# Editing a nanobody against a PaaI family thioesterase

The target was a PaaI family thioesterase from Comamonadaceae, and the binder a 121-residue nanobody. Every structure and effect on binding here was computed by a model, not measured.

Target sequence: MDEEVRLMGLLQQALVSAARTRLNDTARALGATDISVVFTAPARGELQASGQATGGGRSVCFCEAELRDAAGQSVARAMGTFRYRAASGA

Starting nanobody: QVQLVETGGGLVQPGGSLRLSCTASGFTFSNYVMNWVRQAPGKGLEWLSSITETGELKLYADSVKGRFTISRDNAKNTLYLQMNSLQPDDTAVYFCAKETNGFLYFRLDYWGQGTQVTVSS

Backbone model:
Amino acid sequence: MDEEVRLMGLLQQALVSAARTRLNDTARALGATDISVVFTAPARGELQASGQATGGGRSVCFCEAELRDAAGQSVARAMGTFRYRAASGA
Amino acid sequence: QVQLVETGGGLVQPGGSLRLSCTASGFTFSNYVMNWVRQAPGKGLEWLSSITETGELKLYADSVKGRFTISRDNAKNTLYLQMNSLQPDDTAVYFCAKETNGFLYFRLDYWGQGTQVTVSS
């Protein structure tokens, strides 16, 4: 139970990082509109995450992420959609 | 009062290394994802790296993967960036930034003053 929450937190951060690679101004906030997760194997030991933007526009980013264990086994995958938000009042 | 102070910048030759530090105060450092961001002359802000609260996960932009290593020491309220194989394109002001603590909303809400890194022959 705590394990699944841990994995979701890691995947979320990988997705956020991927969305940030598309920003020209990282001071802009990100709001998630949807995140989906698939768990593919038990988590063992240290995990490595990767994430990348798969598309989007000026105001939205589509991202994916994956967690792998030290042996390279996929543990979980995620997809997410983020809106680039302006500062309050903008 | 949240305060972030970067140190460790300087002039370095291509291929060289530097280690940046960011000392945090005014918040519970270990509860927050921390980030490094840089701004090269005449360019926008570029996100470089994030580290989760416990340090379990470290994330990097493609431009620095394999060359930069983020770390944190929660007992010392300090964030680090080890920069290796530096090239002239790495010349920038480097900022430490605190992430908001949320699930669906992500913003870098406090930033340090930055430290200058210059890579030149």

Numbering runs sequentially along each chain, without an antibody scheme.

The starting nanobody laid CDR1, CDR2 and framework residue W47 against a target helix that included R6 and R20. Those arginines formed salt bridges with the binder's E56 and E99, respectively. CDR3 made backbone hydrogen bonds to target strand residues L30 and A32, and set F106 among target Q12, V16, L30 and F82. Each step edited the best design so far, the incumbent.

## Step 1: S50→T, Y105→L

S50 in CDR2 grazed target Q13 and S17, while Y105 in CDR3 rested against target A29 and R85. Following these edits, the nanobody was predicted to bind more tightly, and it became the incumbent.

T50 remained a marginal contact, L105 only brushed the target, and binder T52 slipped off target Q13. The contacts did not explain the gain.

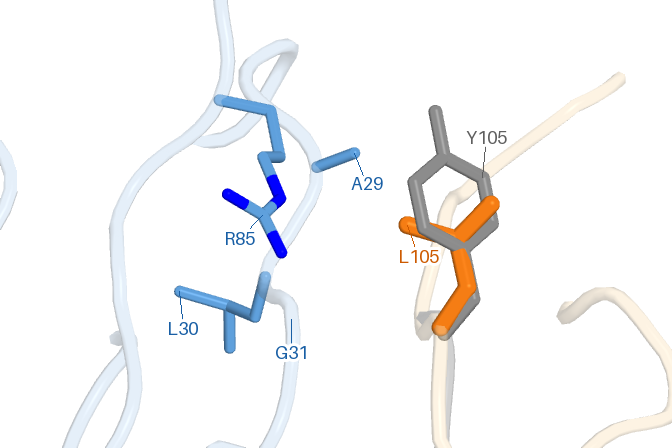
Y105→L near target A29, L30 and R85, with the old side chain gray, the new one orange and target residues blue. Only one of the repeated predictions is pictured each time, with dashes for its possible hydrogen bonds; the text goes by what most predictions agree on, which may be fewer bonds.

## Step 2: L57→F, E99→P, L108→I

L57 in CDR2 touched target L10 and A49, and in CDR3 both E99 and L108 engaged target R20. The variant was modelled as binding far less tightly than the incumbent and was dropped.

It had no reliable placement. Proline cannot form a salt bridge and may also have distorted CDR3, although no edit was isolated.

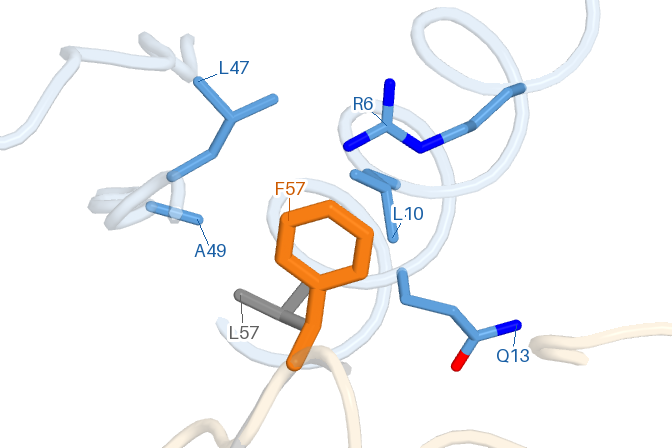
L57→F, laid onto the earlier design's pose, near target L10, L47 and A49.

## Step 3: L104→G, L105→Y, F106→Y

In CDR3, L104 lay against target A32, L105 skimmed target A29, L30 and R85, and F106 sat between the target's helix and strand. This variant gained predicted affinity, and all three edits were carried forward.

G104 kept the backbone bond to target A32, and Y105 again rested on target A29 and R85. Y106 added a hydrogen bond to target Q12, while binder F103 reached target I35. Glycine's flexibility may have helped the loop settle.

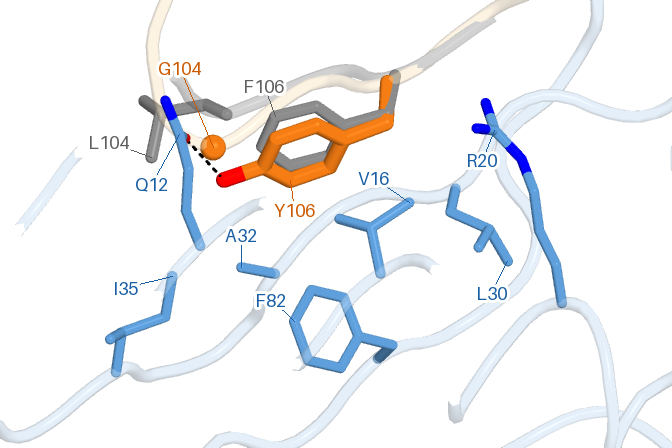
F106→Y and L104→G among target Q12, V16, L30, A32 and F82.

## Step 4: L59→F, G102→S

L59 in CDR2 covered target Q13, A14 and S17, and G102 in CDR3 just reached target Q12. The prediction was sharply reduced binding, so the incumbent stayed.

F59 extended to target A49 and binder L57 to target Q48, but S102 made no lasting contact and binder F103 lost target I35. A shift in CDR3 may have outweighed the added packing.

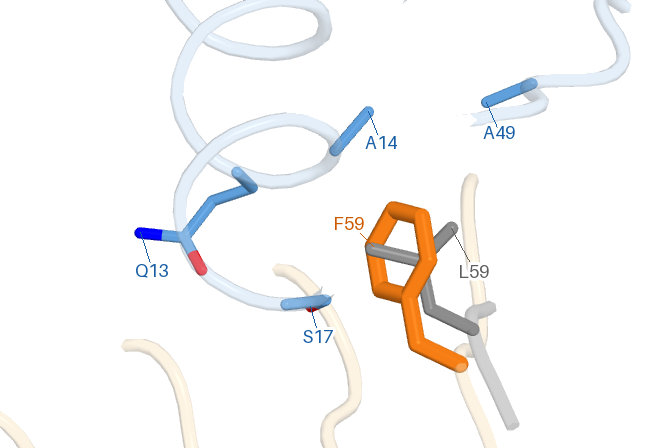
L59→F beside target Q13, A14, S17 and A49.

## Step 5: V33→I, N35→D, G102→Q, Y106→H

In CDR1, V33 touched target Q13 and N35 grazed target R20. G102 lay near target Q12, to which Y106 was hydrogen-bonded. Built from the incumbent, this variant was predicted to be much the weaker binder and was set aside.

No dependable complex emerged. Histidine, smaller and more polar than tyrosine, may have suited target V16, L30 and F82 poorly.

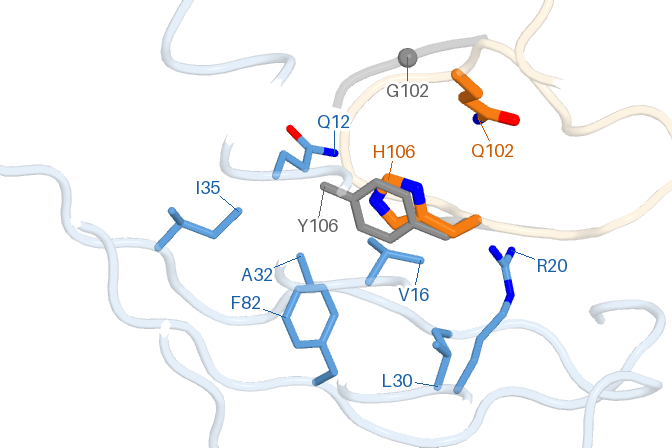
Y106→H and G102→Q with target Q12, V16, L30 and F82.

## Step 6: E56→L, G104→I

E56 in CDR2 paired with target R6 and touched target L10, while G104 bonded to the backbone of target A32. All told, the variant was expected to bind far more weakly, and neither edit was kept.

Its position was uncertain. Leucine gave up the charge pairing, and branched isoleucine may have constrained CDR3.

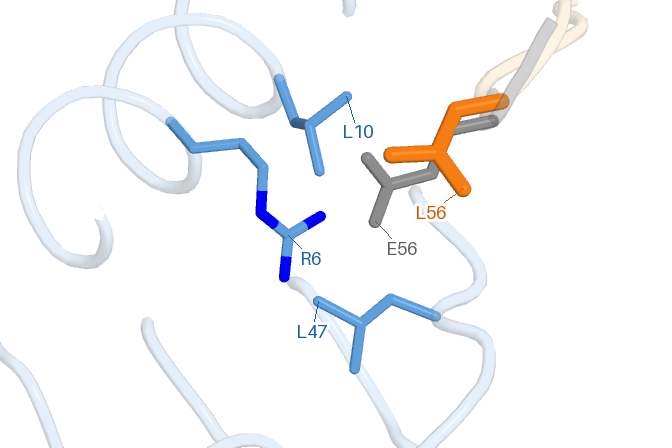
E56→L near target R6, L10 and L47.

## Step 7: F103→Y, Y106→P

F103 in CDR3 lay on target M8, Q12 and I35, and Y106 held target L30 through both ring and backbone. After these edits, predicted binding was far looser, leaving the incumbent in place.

The model found no convincing fit. Proline lacks both an aromatic ring and a backbone NH, so it probably undermined this anchor.

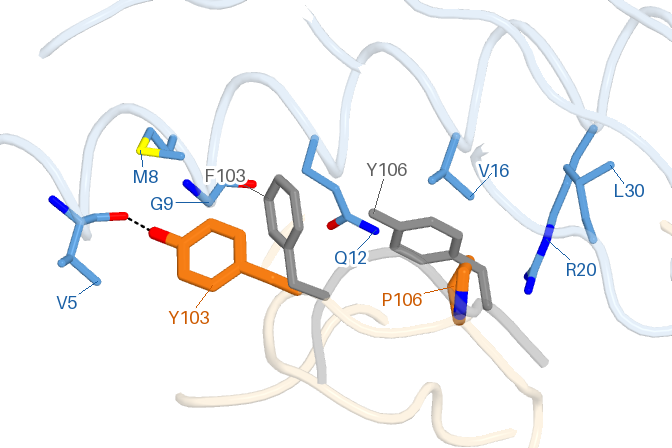
Y106→P and F103→Y with target M8, Q12, V16 and L30.

## Step 8: L59→F, G102→S, Y106→F, R107→F

L59 sat on the target helix, G102 and Y106 met target Q12, and R107 in CDR3 leaned on target A29. This variant was computed to bind more tightly than the incumbent and replaced it.

F59 added target A49, and F107 added target A87. F106 kept its packing without the hydroxyl's bond, and S102 had no steady partner. Binder E99 gained a hydrogen bond to target Q13, although L108 left target R20.

The edits at 59 and 102 had fared badly in step 4, so the difference lay with F106, F107 or both, perhaps through a better nonpolar fit.

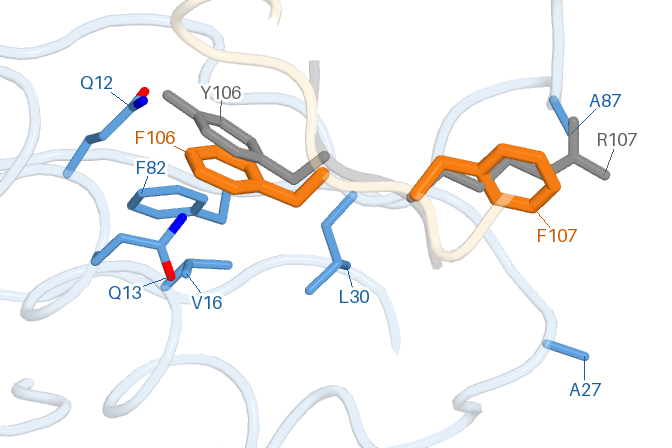
Y106→F and R107→F among target Q12, V16, L30, F82 and A87.

## Step 9: F59→L, F103→Y, G104→I

F59 spanned target Q13, A14, S17 and A49, F103 touched target M8, Q12 and I35, and G104's backbone bonded to target Q12 and A32. The variant lost a great deal of predicted affinity and was discarded.

L59 retained only target Q13. Y103 traded its packing for a backbone hydrogen bond to target Q12, and I104 bonded only to target A32. Thinner packing in both loops was a likely cause.

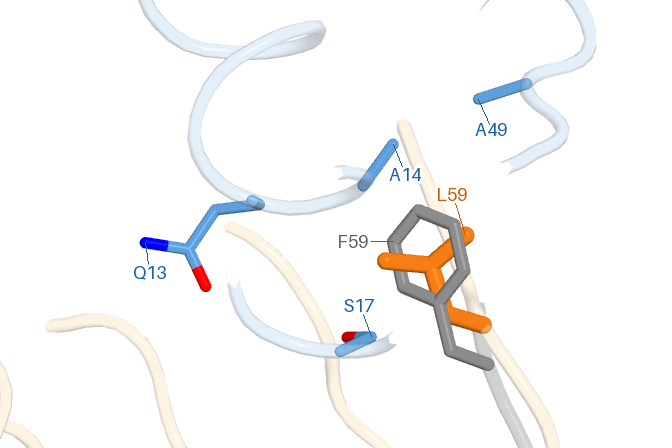
F59→L beside target Q13, A14, S17 and A49.

## Step 10: T52→V, F107→V, L108→R

T52 in CDR2 touched target L10 and Q13, F107 lay on target A29 and A87, and L108 brushed target T26. The predicted effect was a steep drop in binding, and the incumbent stood.

The pose was unresolved. Valine offered less surface than phenylalanine, and R108 may have been repelled by target R20.

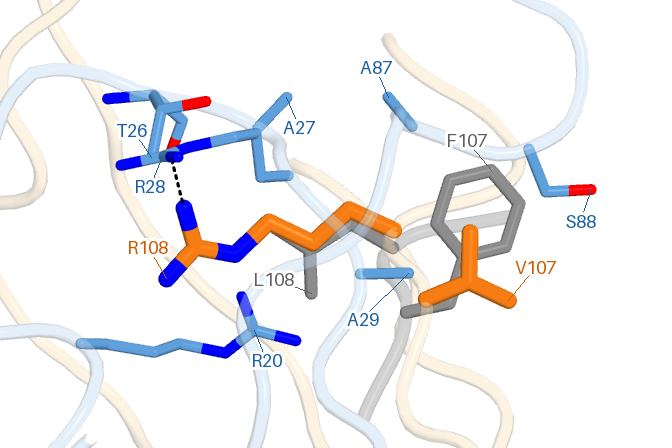
F107→V and L108→R near target R20, T26, A29 and A87.

## Step 11: N35→Q, L57→F, F59→R

N35 grazed target R20, L57 met target L10, Q48 and A49, and F59 covered the target helix. Compared with the incumbent, this was by far the weaker binder in the model, and it went no further.

It could not be placed reliably. Arginine may have buried a charge against an uncharged patch. L57→F had also featured in step 2's loss, but was never tested alone.

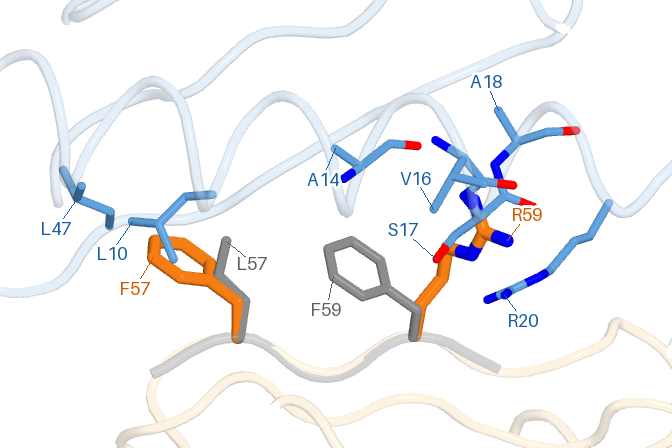
F59→R and L57→F, laid onto the earlier design's pose, near target L10, A14 and S17.

## Step 12: F59→L, F107→E

F59 linked the target's helix to its strand residue A49, and F107 contacted target A29 and A87. Overall, the variant was predicted to bind more weakly and was not retained.

L59 again held only target Q13. E107 kept target A29 and hydrogen-bonded to target S88, which apparently did not repay the loss of two rings.

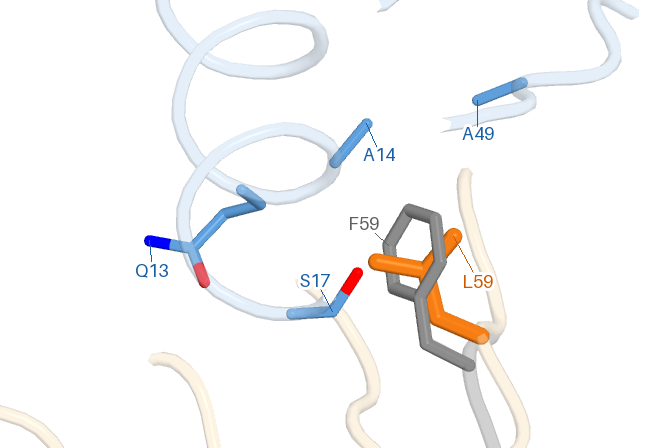
F59→L with target Q13, A14, S17 and A49.

## Step 13: E56→V, F59→H

E56 formed the salt bridge to target R6, and F59's neighbours included target A14 and A49. With these edits the nanobody was expected to bind far less tightly, so nothing changed hands.

No trustworthy pose resulted. As in step 6, the acid at 56 was gone, though the more polar ring at 59 could also have mattered.

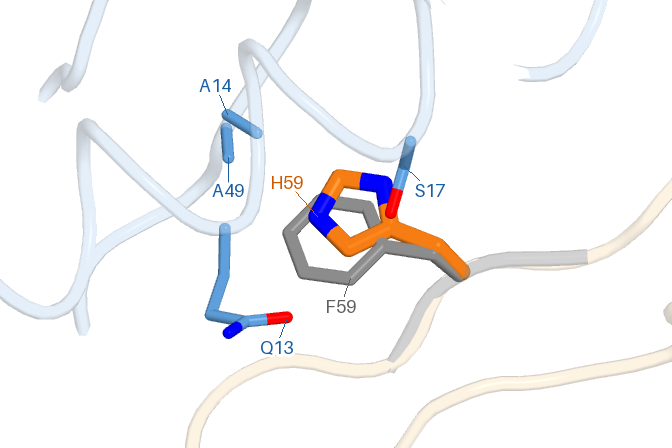
F59→H, laid onto the earlier design's pose, beside target Q13, A14, S17 and A49.

## Step 14: T50→Y, F59→S, F106→N

T50 hydrogen-bonded to target R20, while F59 and F106 both pressed on the target helix. Modelled binding fell far below the incumbent's, and the variant was dropped.

The interface was ill-defined. Small polar residues probably could not replace the two rings, and Y50 may have been too bulky.

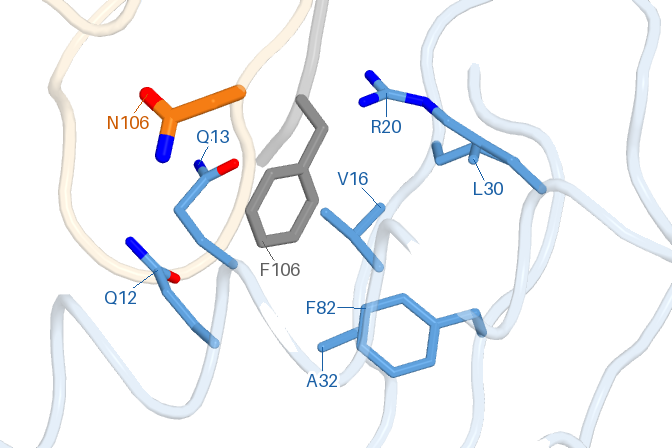
F106→N, laid onto the earlier design's pose, among target Q12, V16, L30 and F82.

## Step 15: V33→L, F59→M, G104→L

V33 and F59 shared target Q13, and G104 bonded to target Q12 and A32. The variant lost much of its predicted affinity and was set aside.

Without a settled pose, the cause was unclear. Leucine at 104 had fitted the starting design, so its size alone was an unlikely explanation.

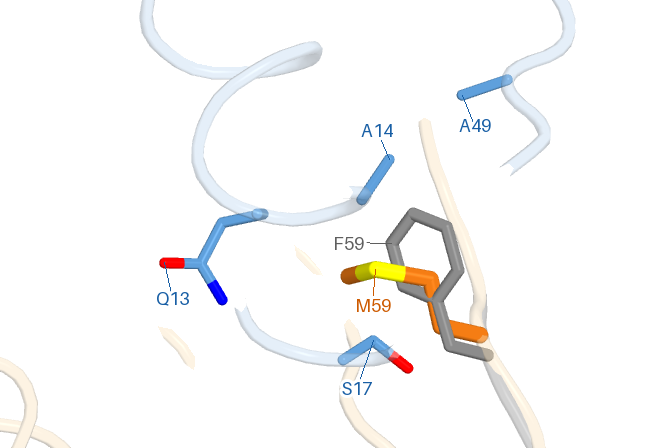
F59→M near target Q13, A14, S17 and A49.

## Step 16: F103→S, G104→M, F107→Y

F103 touched target M8, Q12 and I35, G104 paired with the target strand, and F107 rested on target A29 and A87. The prediction was greatly reduced binding, and the incumbent remained.

The model gave no firm placement. Serine could hardly have replaced F103's nonpolar packing, though the other edits may have contributed.

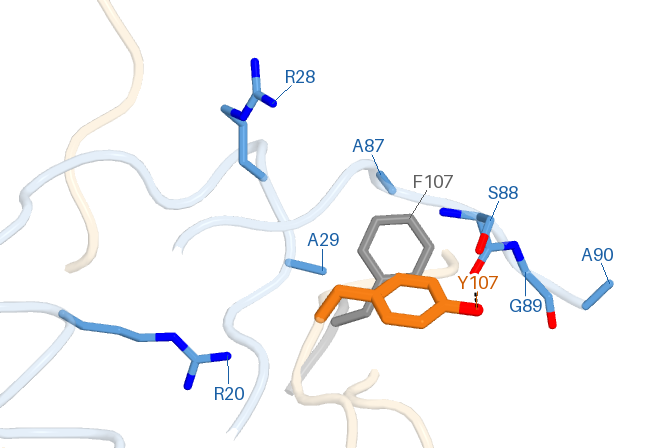
F107→Y near target R28, A29, A87 and S88.

## What this target wants from a binder

The best design came from step 8 and was predicted to bind far more strongly than the start. It carried S50→T, L59→F, G102→S, L104→G and R107→F.

Final nanobody: QVQLVETGGGLVQPGGSLRLSCTASGFTFSNYVMNWVRQAPGKGLEWLSTITETGELKFYADSVKGRFTISRDNAKNTLYLQMNSLQPDDTAVYFCAKETNSFGYFFLDYWGQGTQVTVSS

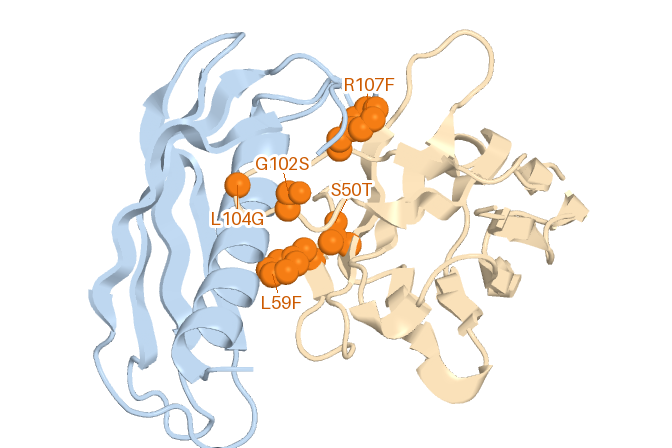
The final complex, with the target pale blue, the binder pale orange and side chains that differ from the start as orange spheres.

The predictions favored an aromatic CDR3 whose backbone pairs with target L30 and A32. That meant F103 against target M8 and I35, glycine at 104, Y105 and F107 around target A29, and phenylalanine or tyrosine at 106 against target V16, L30 and F82.

Along the target helix, they favored acids at binder positions 56 and 99 facing target R6 and R20, with T50 also bonding to R20. Binder W47, L57 and F59 supplied the packing, although F59 succeeded only alongside F106 and F107.

Variants fared badly when they removed those acids, put proline in CDR3, or swapped the rings at 59, 103, 106 or 107 for smaller or more polar side chains. Because edits always came in groups, these preferences are inferences from combinations.